A phenylalanine lies exposed on the strands of the target, a DUF6318 family protein from Cellulomonas fengjieae, among aliphatic and charged side chains. A nanobody of 113 residues was modelled against this surface and edited step by step. All structures and changes in binding were computed predictions, and none was measured at the bench.

Target sequence: MPPEAMSTPSGDGAAAAATYFTQLYAYAYATADLTAWKAMSEPDCQFCNSVTEDINSMILERGSETSAPIVVTSAVGTPIEPGAFYSATVHMHQGASTRYDRDGNVVTTGVARSYELLFALAWRDGWFVRQIDTTTLDETAAP

Starting nanobody: QVQLQESGGGLVQAGGSLRLSCAASGNISSLGLIGWYRQAPGKEREFVAAIFKSGFTNYADSVKGRFTISRDNAKNTVYLQMNSLKPEDTAVYYCASAGRGYWGQGTQVTVSS

This is the structural model for those sequences.
């Protein structure tokens, strides 16, 4: 369910939209339900399309994916072109995951990791994700 | 700490072209989004164009089709190619990472009729 904070074109609204979309990622992989994901994704969003393609491939193989929860630790939105274009920086922890094939065999595993996500967001009486840039966070890389 | 420095401004006749450069003193990828903004006398600073480290771009409506933002990671530089320039494009142009608070000193672009 989209948070009410998303109803306004502001930095805080952008942060709320980015947080919501980050949780939709987990939902889409857990359920194979891409409805809300696609509705919020711009057609040219390469990150969005790659996720959709991966989930569609998993569906075709009759596979599934389980994961520990995604935890969003911070979200900050910035107006870039107020009323139209925003950025949002999300820090999040993605839990460990396992993907299974149709026979229940493990296909792959993902280790738990933290990420910085930089969102490109459009406002058009609602939020649309134009792109997400990802950076893996390395706790040992602090100066 | 990252420093941003613009160059390439100048005087040009309407219909002409200029290419602005934004050189970064640190790793430009660490800044995330890099943008060009402009401020004409008596006006608020306004957004022109932005580029993400992935190459994704966004433009203000007033410059779409005329301006192209690009980046050269090997040179740690972002460019703004400005074509079909109009007198209303006259402004000081700033390179910035607005979300991180880094701003260049600005470069003057003057378009004469």
């Amino acid at each position: 369910m989209p948070p009410e904070a998303m109803s306004t074109p502001s930095g805080d609204g952008a942060a709320a939209a980015a947080t919501y979309f980050t949780q939709l990622y987990a939902y889409a992989y857990a359920t194979a339900d891409l409805t809300a994901w696609k509705a919020m994704s711009e057609p040219d969003c390469q990150f969005c399309n790659s996720v959709t393609e991966d989930i569609n491939s998993m569906i075709l193989e009759r596979g599934s994916e389980t994961s520990a929860p995604i935890v969003v630790t911070s979200a900050v939105g910035t107006p870039i072109e107020p009323g139209a274009f925003y950025s949002a920086t999300v820090h999040m922890h993605q839990g460990a995951s396992t993907r299974y094939d149709r026979d229940g065999n493990v296909v792959t595993t993902g280790v738990a990791r933290s990420y910085e996500l930089l969102f490109a967001l459009a406002w058009r009486d609602g939020w649309f994700v134009r792109q997400i840039d990802t950076t893996t966070l390395d706790e040992t890389a602090a100066p | 700490q990252v420093q941003l420095q613009e160059s390439g401004g100048g005087l040009v006749q309407a219909g002409g072209s200029l290419r602005l450069s934004c050189a970064a003193s640190g790793n430009i990828s660490s800044l995330g989004l890099i943008g060009w903004y402009r401020q004409a006398p008596g006006k608020e600073r306004e957004f022109v164009a932005a580029i993400f480290k992935s190459g994704f771009t966004n433009y203000a409506d007033s410059v779409k089709g005329r301006f192209t933002i690009s980046r050269d990671n090997a040179k740690n530089t972002v460019y703004l190619q400005m074509n079909s320039l109009k007198p209303e494009d006259t402004a000081v142009y700033y390179c910035a990472s607005a979300g991180r608070g880094y701003w260049g000193q600005g470069t003057q672009v003057t378009v004469s009729s």

Residues are numbered sequentially along each chain, not by an antibody scheme. In the starting design, the first running best, that phenylalanine, target Phe85, met Phe52, Phe56 and Asn58 of the binder's CDR2. Lys53 and Ser54 of the same loop hydrogen-bonded to target Asp133, and framework Phe47 rested on target Ile80 and Glu81.

Step 1 was A50E, at a CDR2 alanine that had no lasting contact with the target. As a variant of the running best, A50E was predicted to be a far weaker binder. The nanobody could no longer be placed on the target with confidence. No lost contact of the alanine explained this, though the position may have lacked room for a larger, charged side chain.

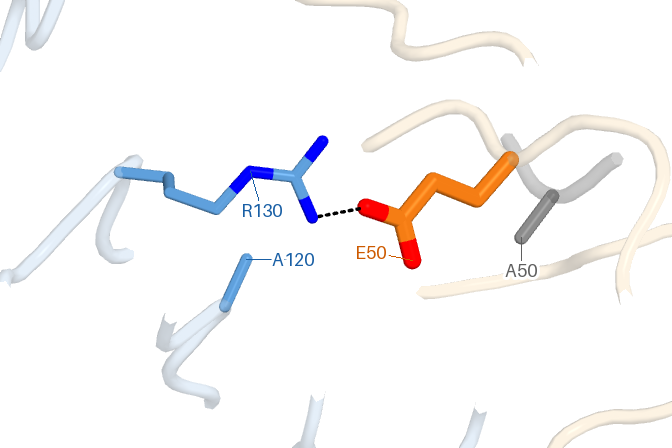
The A50E edit is shown with target Ala120 and Arg130, with the old side chain in gray, the new one in orange and target residues in blue. Throughout, dashed lines are the polar contacts of just the one model drawn; a bond that most other predictions lack is treated as absent in the text.

Step 2, R100I, replaced a CDR3 arginine that formed a salt bridge with target Glu116. In the model, the variant looked like neither a better nor a worse binder than the running best, and it was set aside. The isoleucine found no steady partner, while binder Leu33 gained contact with target Ile80 and binder Phe52 left target Asp133. The salt bridge apparently added little, as is common for ion pairs exposed to water.

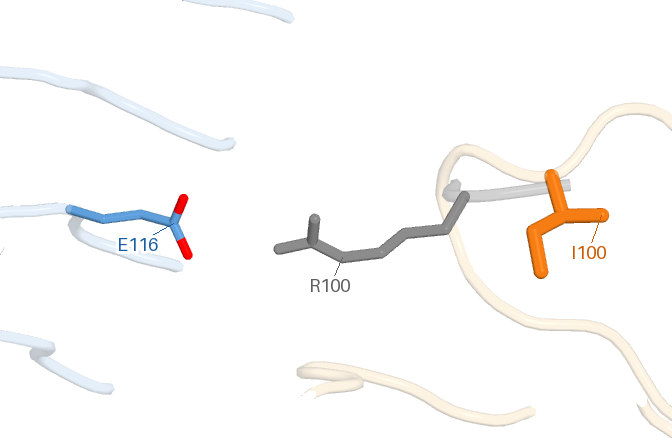
The R100I edit is shown with target Glu116.

Step 3 was F56R, at the CDR2 ring that lay against target Phe85, Ala120, Arg130 and Gln131. The variant behaved in the prediction as a severely compromised binder. No reliable pose emerged. Arginine probably suited this patch poorly because it removed a nonpolar ring and brought positive charge toward target Arg130.

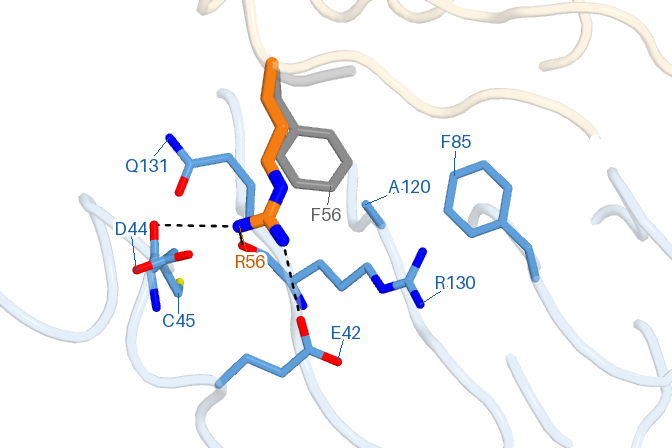
The F56R edit appears among target residues including Asp44, Phe85, Ala120, Arg130 and Gln131.

Step 4, N58D, changed a CDR2 asparagine that touched target Phe85 and hydrogen-bonded to target Arg130. All told, the variant was expected to bind more weakly. The aspartate kept the Phe85 contact and made a salt bridge with Arg130, but it also sat close to target Glu81. Repulsion between the acids may have outweighed the new ion pair, making a neutral amide the better fit between opposite charges.

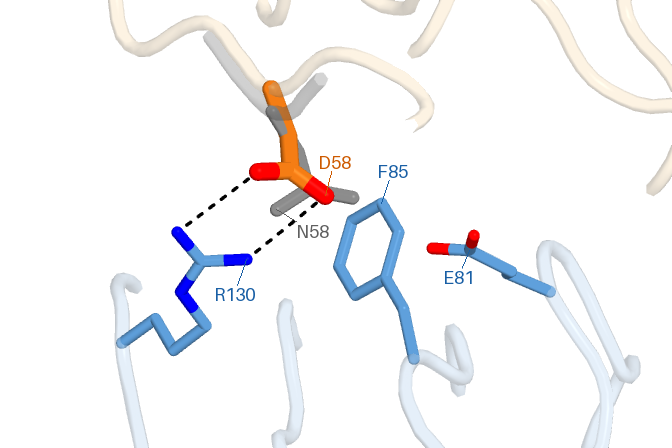
The N58D edit is shown with target Glu81, Phe85 and Arg130.

Step 5 was G32I, at a CDR1 glycine that only grazed target Leu118. In terms of predicted binding, the edit left the nanobody on par with the running best, and it was not kept. The isoleucine settled against Leu118, and binder Leu33 reached target Ile80. The contacts did not explain why this added packing brought no gain.

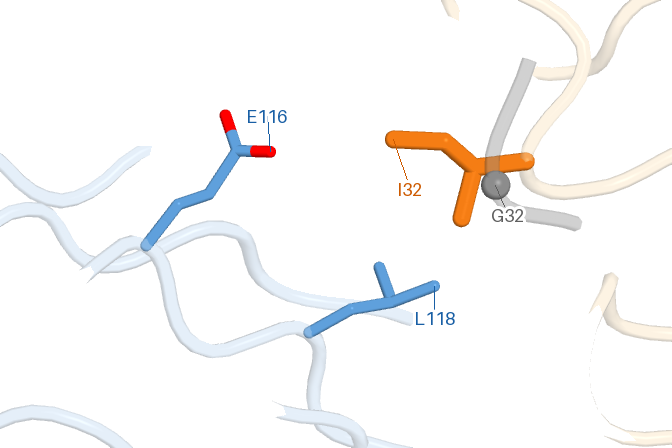
The G32I edit is shown with target Glu116 and Leu118.

Step 6, S54H, replaced the CDR2 serine that held target Asp133 through both backbone and side-chain hydrogen bonds. Against the running best, the variant lost on predicted affinity. The histidine merely leaned on Asp133, and binder Phe52 lost its own contact with that residue. A small hydroxyl probably allowed a close hydrogen-bonding geometry that the ring could not reproduce.

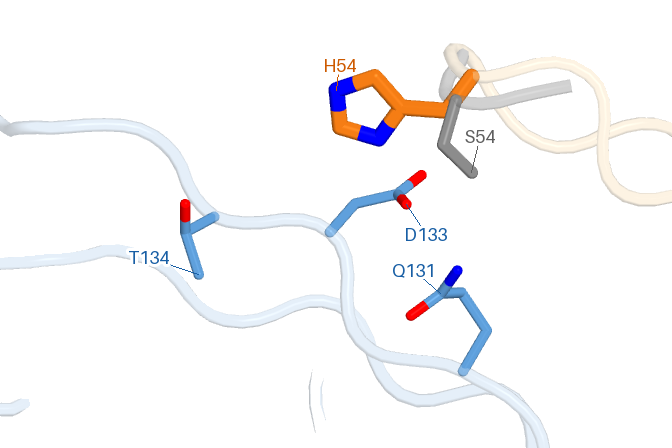
The S54H edit appears with target Gln131, Asp133 and Thr134.

Step 7 combined A50E/F56W/G99V. In the binder, Ala50 had no steady partner, Phe56 covered the patch around target Ala120, and Gly99 in CDR3 brushed target Thr78. As a variant of the running best, this was a much weaker binder by computation. Its placement was too uncertain for contacts to be read. A50E alone had done similar damage and could have accounted for the loss, so little was learned about the other two edits.

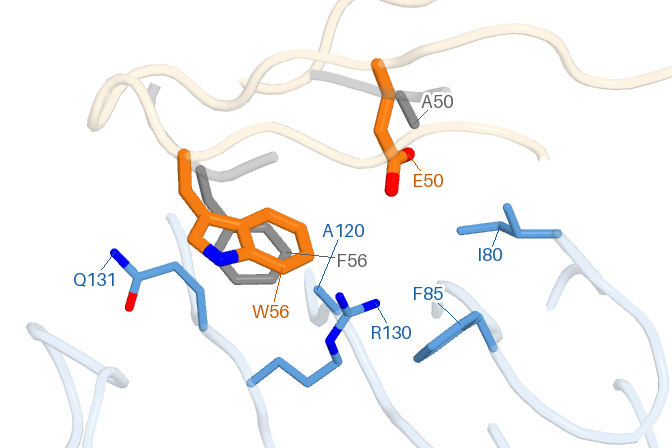
The F56W and A50E edits are shown with target Ile80, Phe85, Ala120, Arg130 and Gln131.

Step 8, F56Y, added a hydroxyl to the binder ring that contacted target Phe85, Ala120, Arg130 and Gln131. The modelled variant looked like a worse binder than the running best. Tyrosine touched the same residues, so the contacts gave no explanation. One possibility was the cost of partly burying a polar group without a hydrogen-bond partner.

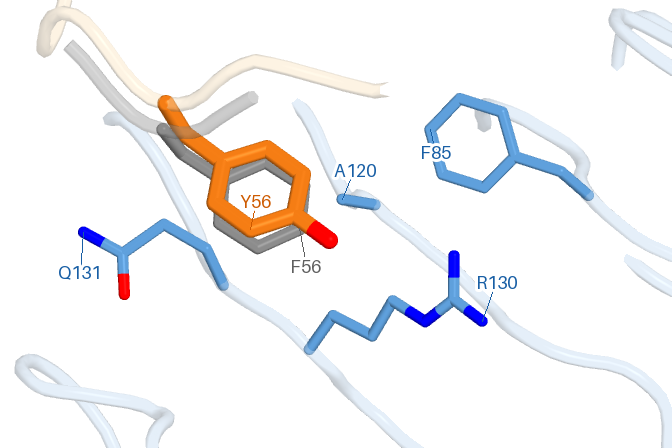
The F56Y edit is shown with target Phe85, Ala120, Arg130 and Gln131.

Step 9 was K53N/S54D/Y59L, all in CDR2. Binder Lys53 had hydrogen-bonded to target Asp133, Thr134 and Thr135, binder Ser54 had held Asp133 too, and binder Tyr59 had skimmed target Glu81. The variant was predicted to behave as a badly compromised binder. It had no dependable pose. An aspartate facing target Asp133 was a plausible source of repulsion, but the three edits were not separated.

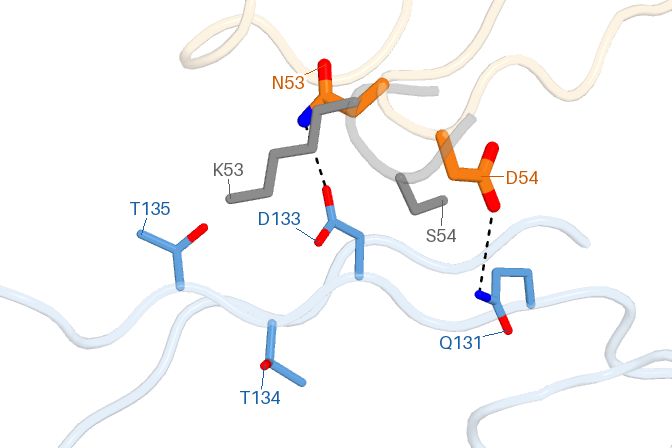
The K53N and S54D edits appear with target Gln131, Asp133, Thr134 and Thr135.

Step 10, S54Q/F56L/N58G, changed the CDR2 serine bonded to target Asp133, along with the phenylalanine and asparagine that both met target Phe85 and Arg130. All told, the variant was computed to bind far more weakly. No trustworthy complex was obtained. The loop may have lost hydrogen bonds and aromatic packing together, although each edit's share was unknown.

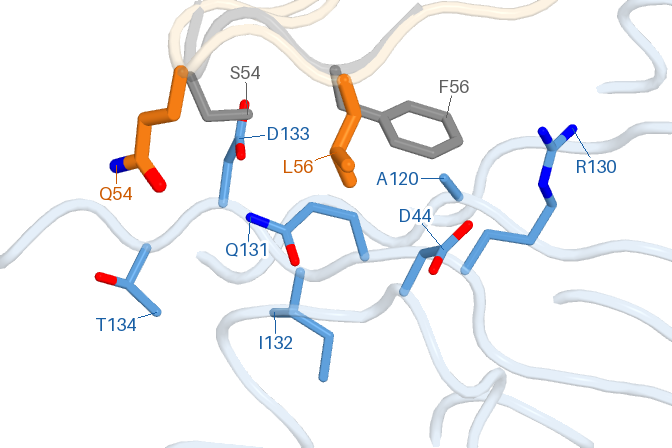
The F56L and S54Q edits are laid onto the earlier design's pose, with target residues including Ala120, Arg130, Gln131 and Asp133.

Step 11 was F56A, which cut the binder side chain spanning target Phe85, Ala120, Arg130 and Gln131 down to a methyl group. In terms of predicted binding, this made the nanobody far inferior to the running best. The alanine kept only a faint touch on Gln131, and a new hydrogen bond from binder Ser54 to that residue did not compensate. Since no charge had been introduced, the loss suggested that the ring's broad packing surface mattered in itself.

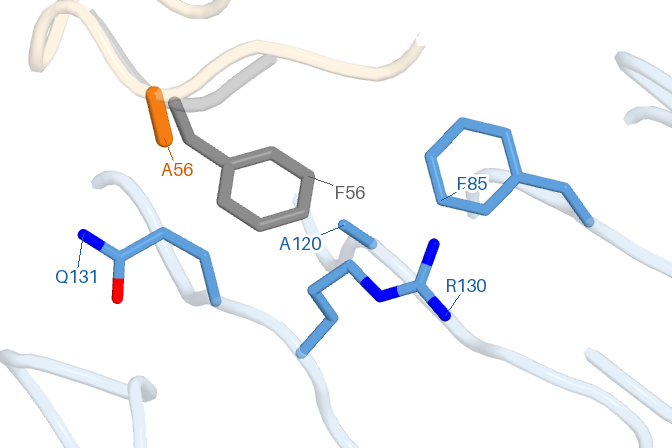
The F56A edit is shown with target Phe85, Ala120, Arg130 and Gln131.

Step 12 combined S54N/T57I/N58I in CDR2. The serine had bonded to target Asp133, the threonine had lightly touched target Arg130, and the asparagine had engaged target Phe85 and Arg130. Against the running best, the variant lost heavily on expected affinity. Binder Asn54 and Ile58 still touched target Asp133 and Phe85, respectively, but made no hydrogen bonds, and binder Ile57 had no stable contact. Binder Phe52 also traded target Phe85 and Asp133 for Ile80. The missing polar anchors were a likely cause, though no single edit could be blamed.

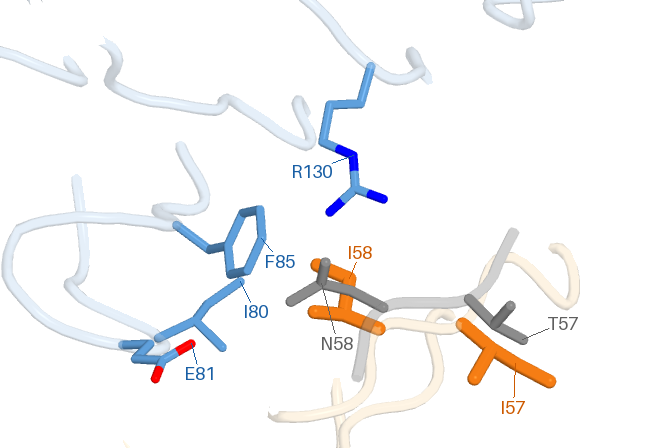
The N58I and T57I edits appear with target Ile80, Glu81, Phe85 and Arg130.

Step 13, G99Q, gave a side chain to the CDR3 glycine that just reached target Thr78. As a variant of the running best, still the starting design, G99Q was a stronger predicted binder, and it became the new running best. The glutamine hydrogen-bonded to target Thr89. It may have helped by reaching a stretch of strand that glycine left uncovered, or by making the loop less flexible.

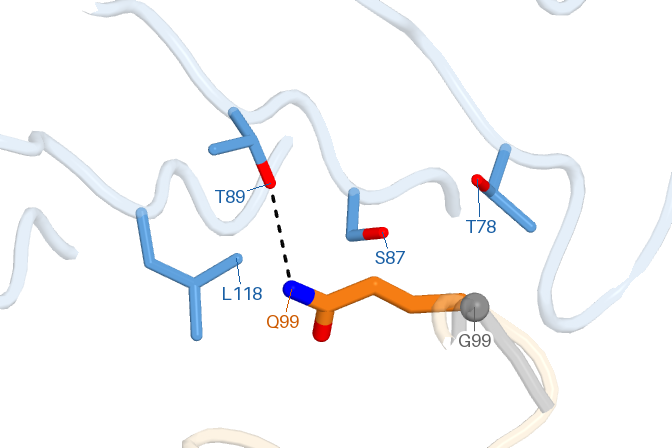
The G99Q edit is shown with target Thr78, Ser87, Thr89 and Leu118.

Step 14 made F56H on the G99Q design, where the phenylalanine still lay on target Phe85, Ala120, Arg130 and Gln131. In the prediction, the variant looked like a worse binder than the running best. The histidine kept Gln131, touched target Gln46 and hydrogen-bonded to the backbone of target Asp44, but left the rest of the patch. Framework Tyr37 also lost a hydrogen bond to the backbone of target Ile80. The smaller, more polar ring seemed to have given up packing worth more than its new contacts.

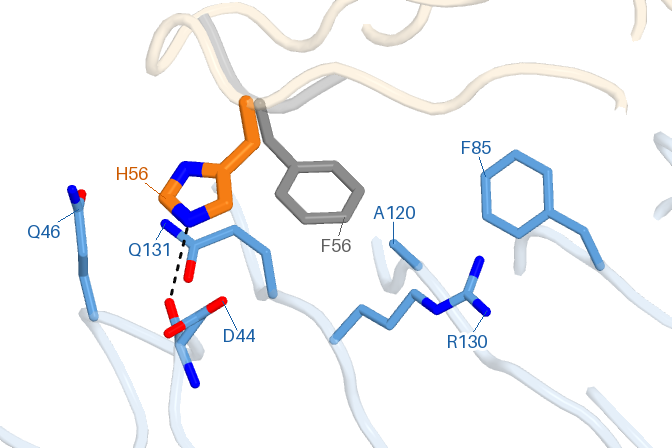
The F56H edit appears with target Asp44, Gln46, Phe85, Ala120, Arg130 and Gln131.

Step 15 was L33E, at a CDR1 leucine that by then rested on target Ile80 and Leu118. The variant behaved in the model as a binder equivalent to the running best, which stayed unchanged. The glutamate hydrogen-bonded to target Ser87. Binder Lys53 and Gln99 gained hydrogen bonds to the target's backbone, while binder Tyr37 lost its own. Polar gains may have roughly balanced the lost nonpolar contact.

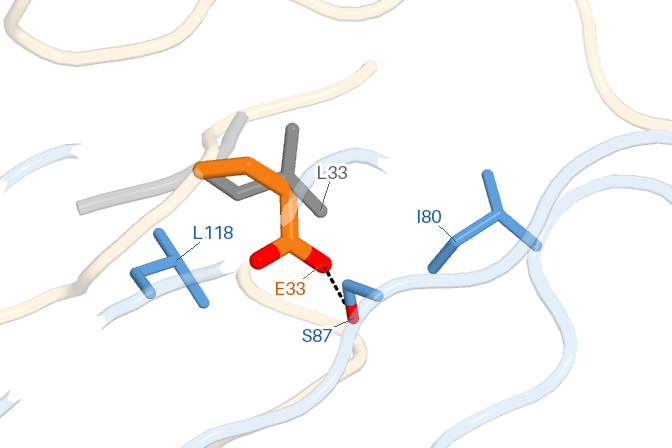
The L33E edit is shown with target Ile80, Ser87 and Leu118.

Step 16 combined L33E/F56W/R100N, one edit in each CDR. The leucine had touched target Ile80 and Leu118, the phenylalanine had covered the patch around target Ala120, and the arginine no longer had a steady partner. All told, the variant was predicted to bind more strongly, and all three edits joined G99Q in the running best. Binder Trp56 lay against target Phe85, Ala120, Arg130 and Gln131, while binder Glu33 only skimmed the leucine's former partners and Asn100 made no lasting contact. Framework Tyr37 exchanged its hydrogen bond to target Ile80 for packing, and framework Phe47 reached target Phe85 as binder Phe52 left it. Binder Lys53 lost its backbone bond to target Asp133. A larger ring filling the patch was a plausible reason for the gain, given that L33E alone had been neutral, but neither F56W nor R100N was tested by itself.

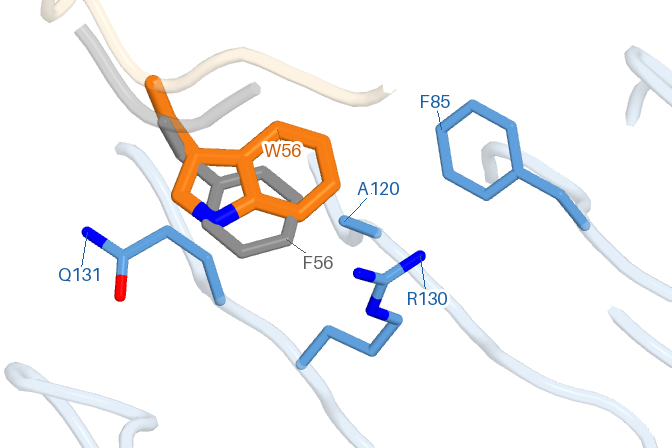
The F56W edit is shown with target Phe85, Ala120, Arg130 and Gln131.

Step 17, Q99V, replaced the CDR3 glutamine that hydrogen-bonded to target Thr89. In terms of modelled binding, the edit made the nanobody superior to the running best, and it was carried forward. The valine made only light contact with target Thr78, Ser87 and Thr89, while binder Glu33 settled onto target Leu118. The hydrogen bond was evidently dispensable, and such slight contacts hardly explained the gain. A compact, branched residue may have steadied the loop, which would fit with both glutamine and valine faring better than glycine.

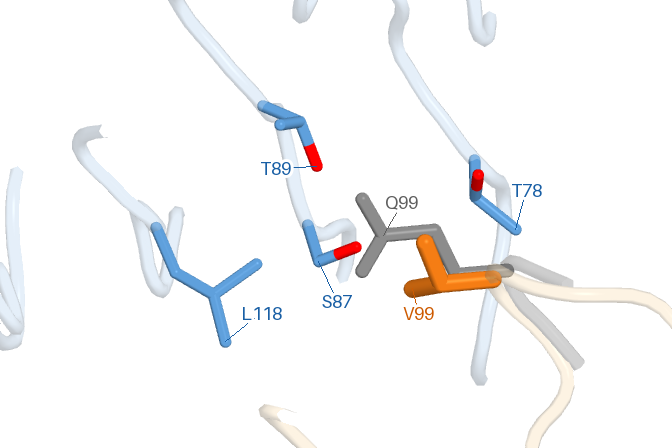
The Q99V edit appears with target Thr78, Ser87, Thr89 and Leu118.

Step 18 was F52W, at the CDR2 ring lying across target Leu118, Phe119, Ala120 and Asp133. Against the running best, the variant tied on predicted affinity and was not adopted. The tryptophan kept those contacts and added target Phe85 and Ser87. Phenylalanine presumably already supplied most of the useful packing there.

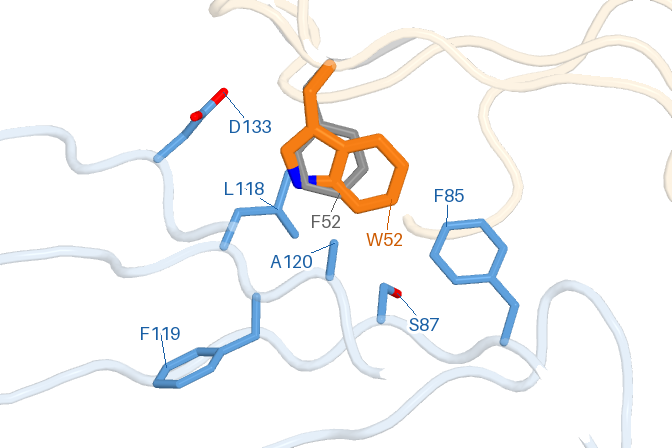
The F52W edit is shown with target Phe85, Ser87, Leu118, Phe119, Ala120 and Asp133.

The overall best was the design from step 17, which differed from the start by L33E/F56W/G99V/R100N. It was predicted to bind far better than the starting nanobody, and its interface was modelled with confidence.

Final nanobody: QVQLQESGGGLVQAGGSLRLSCAASGNISSLGEIGWYRQAPGKEREFVAAIFKSGWTNYADSVKGRFTISRDNAKNTVYLQMNSLKPEDTAVYYCASAVNGYWGQGTQVTVSS

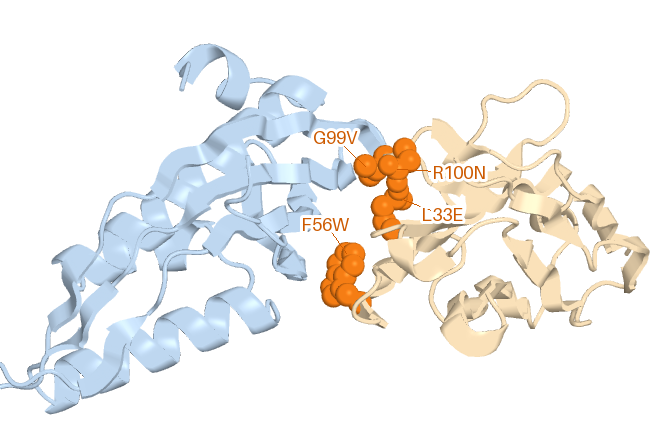
The whole final complex is shown with the target in pale blue, the binder in pale orange and the side chains that differ from the start as orange spheres.

The predictions favored a binder that covered the target's strands with aromatic side chains and secured them with small, neutral hydrogen-bonding residues. Binder position 56 called for a large, mostly nonpolar ring against target Phe85, Ala120, Arg130 and Gln131. Phenylalanine served, and tryptophan was part of the best design. Either ring suited binder position 52 over target Leu118 to Ala120, while framework Tyr37 and Phe47, never edited, covered target Ile80. Serine was preferred at binder position 54 for target Asp133, and asparagine at position 58 for target Arg130. In CDR3, valine did best at position 99, whereas binder positions 32, 33 and 100 tolerated the substitutions tried.

The predictions disfavored glutamate at binder position 50, a bulky replacement for Ser54, an acid at position 58 near target Glu81, and a small, charged or more polar residue at position 56, even tyrosine. They also gave no reason to prize a salt bridge or an extra contact for its own sake, least of all at the expense of the packing and hydrogen bonds of CDR2.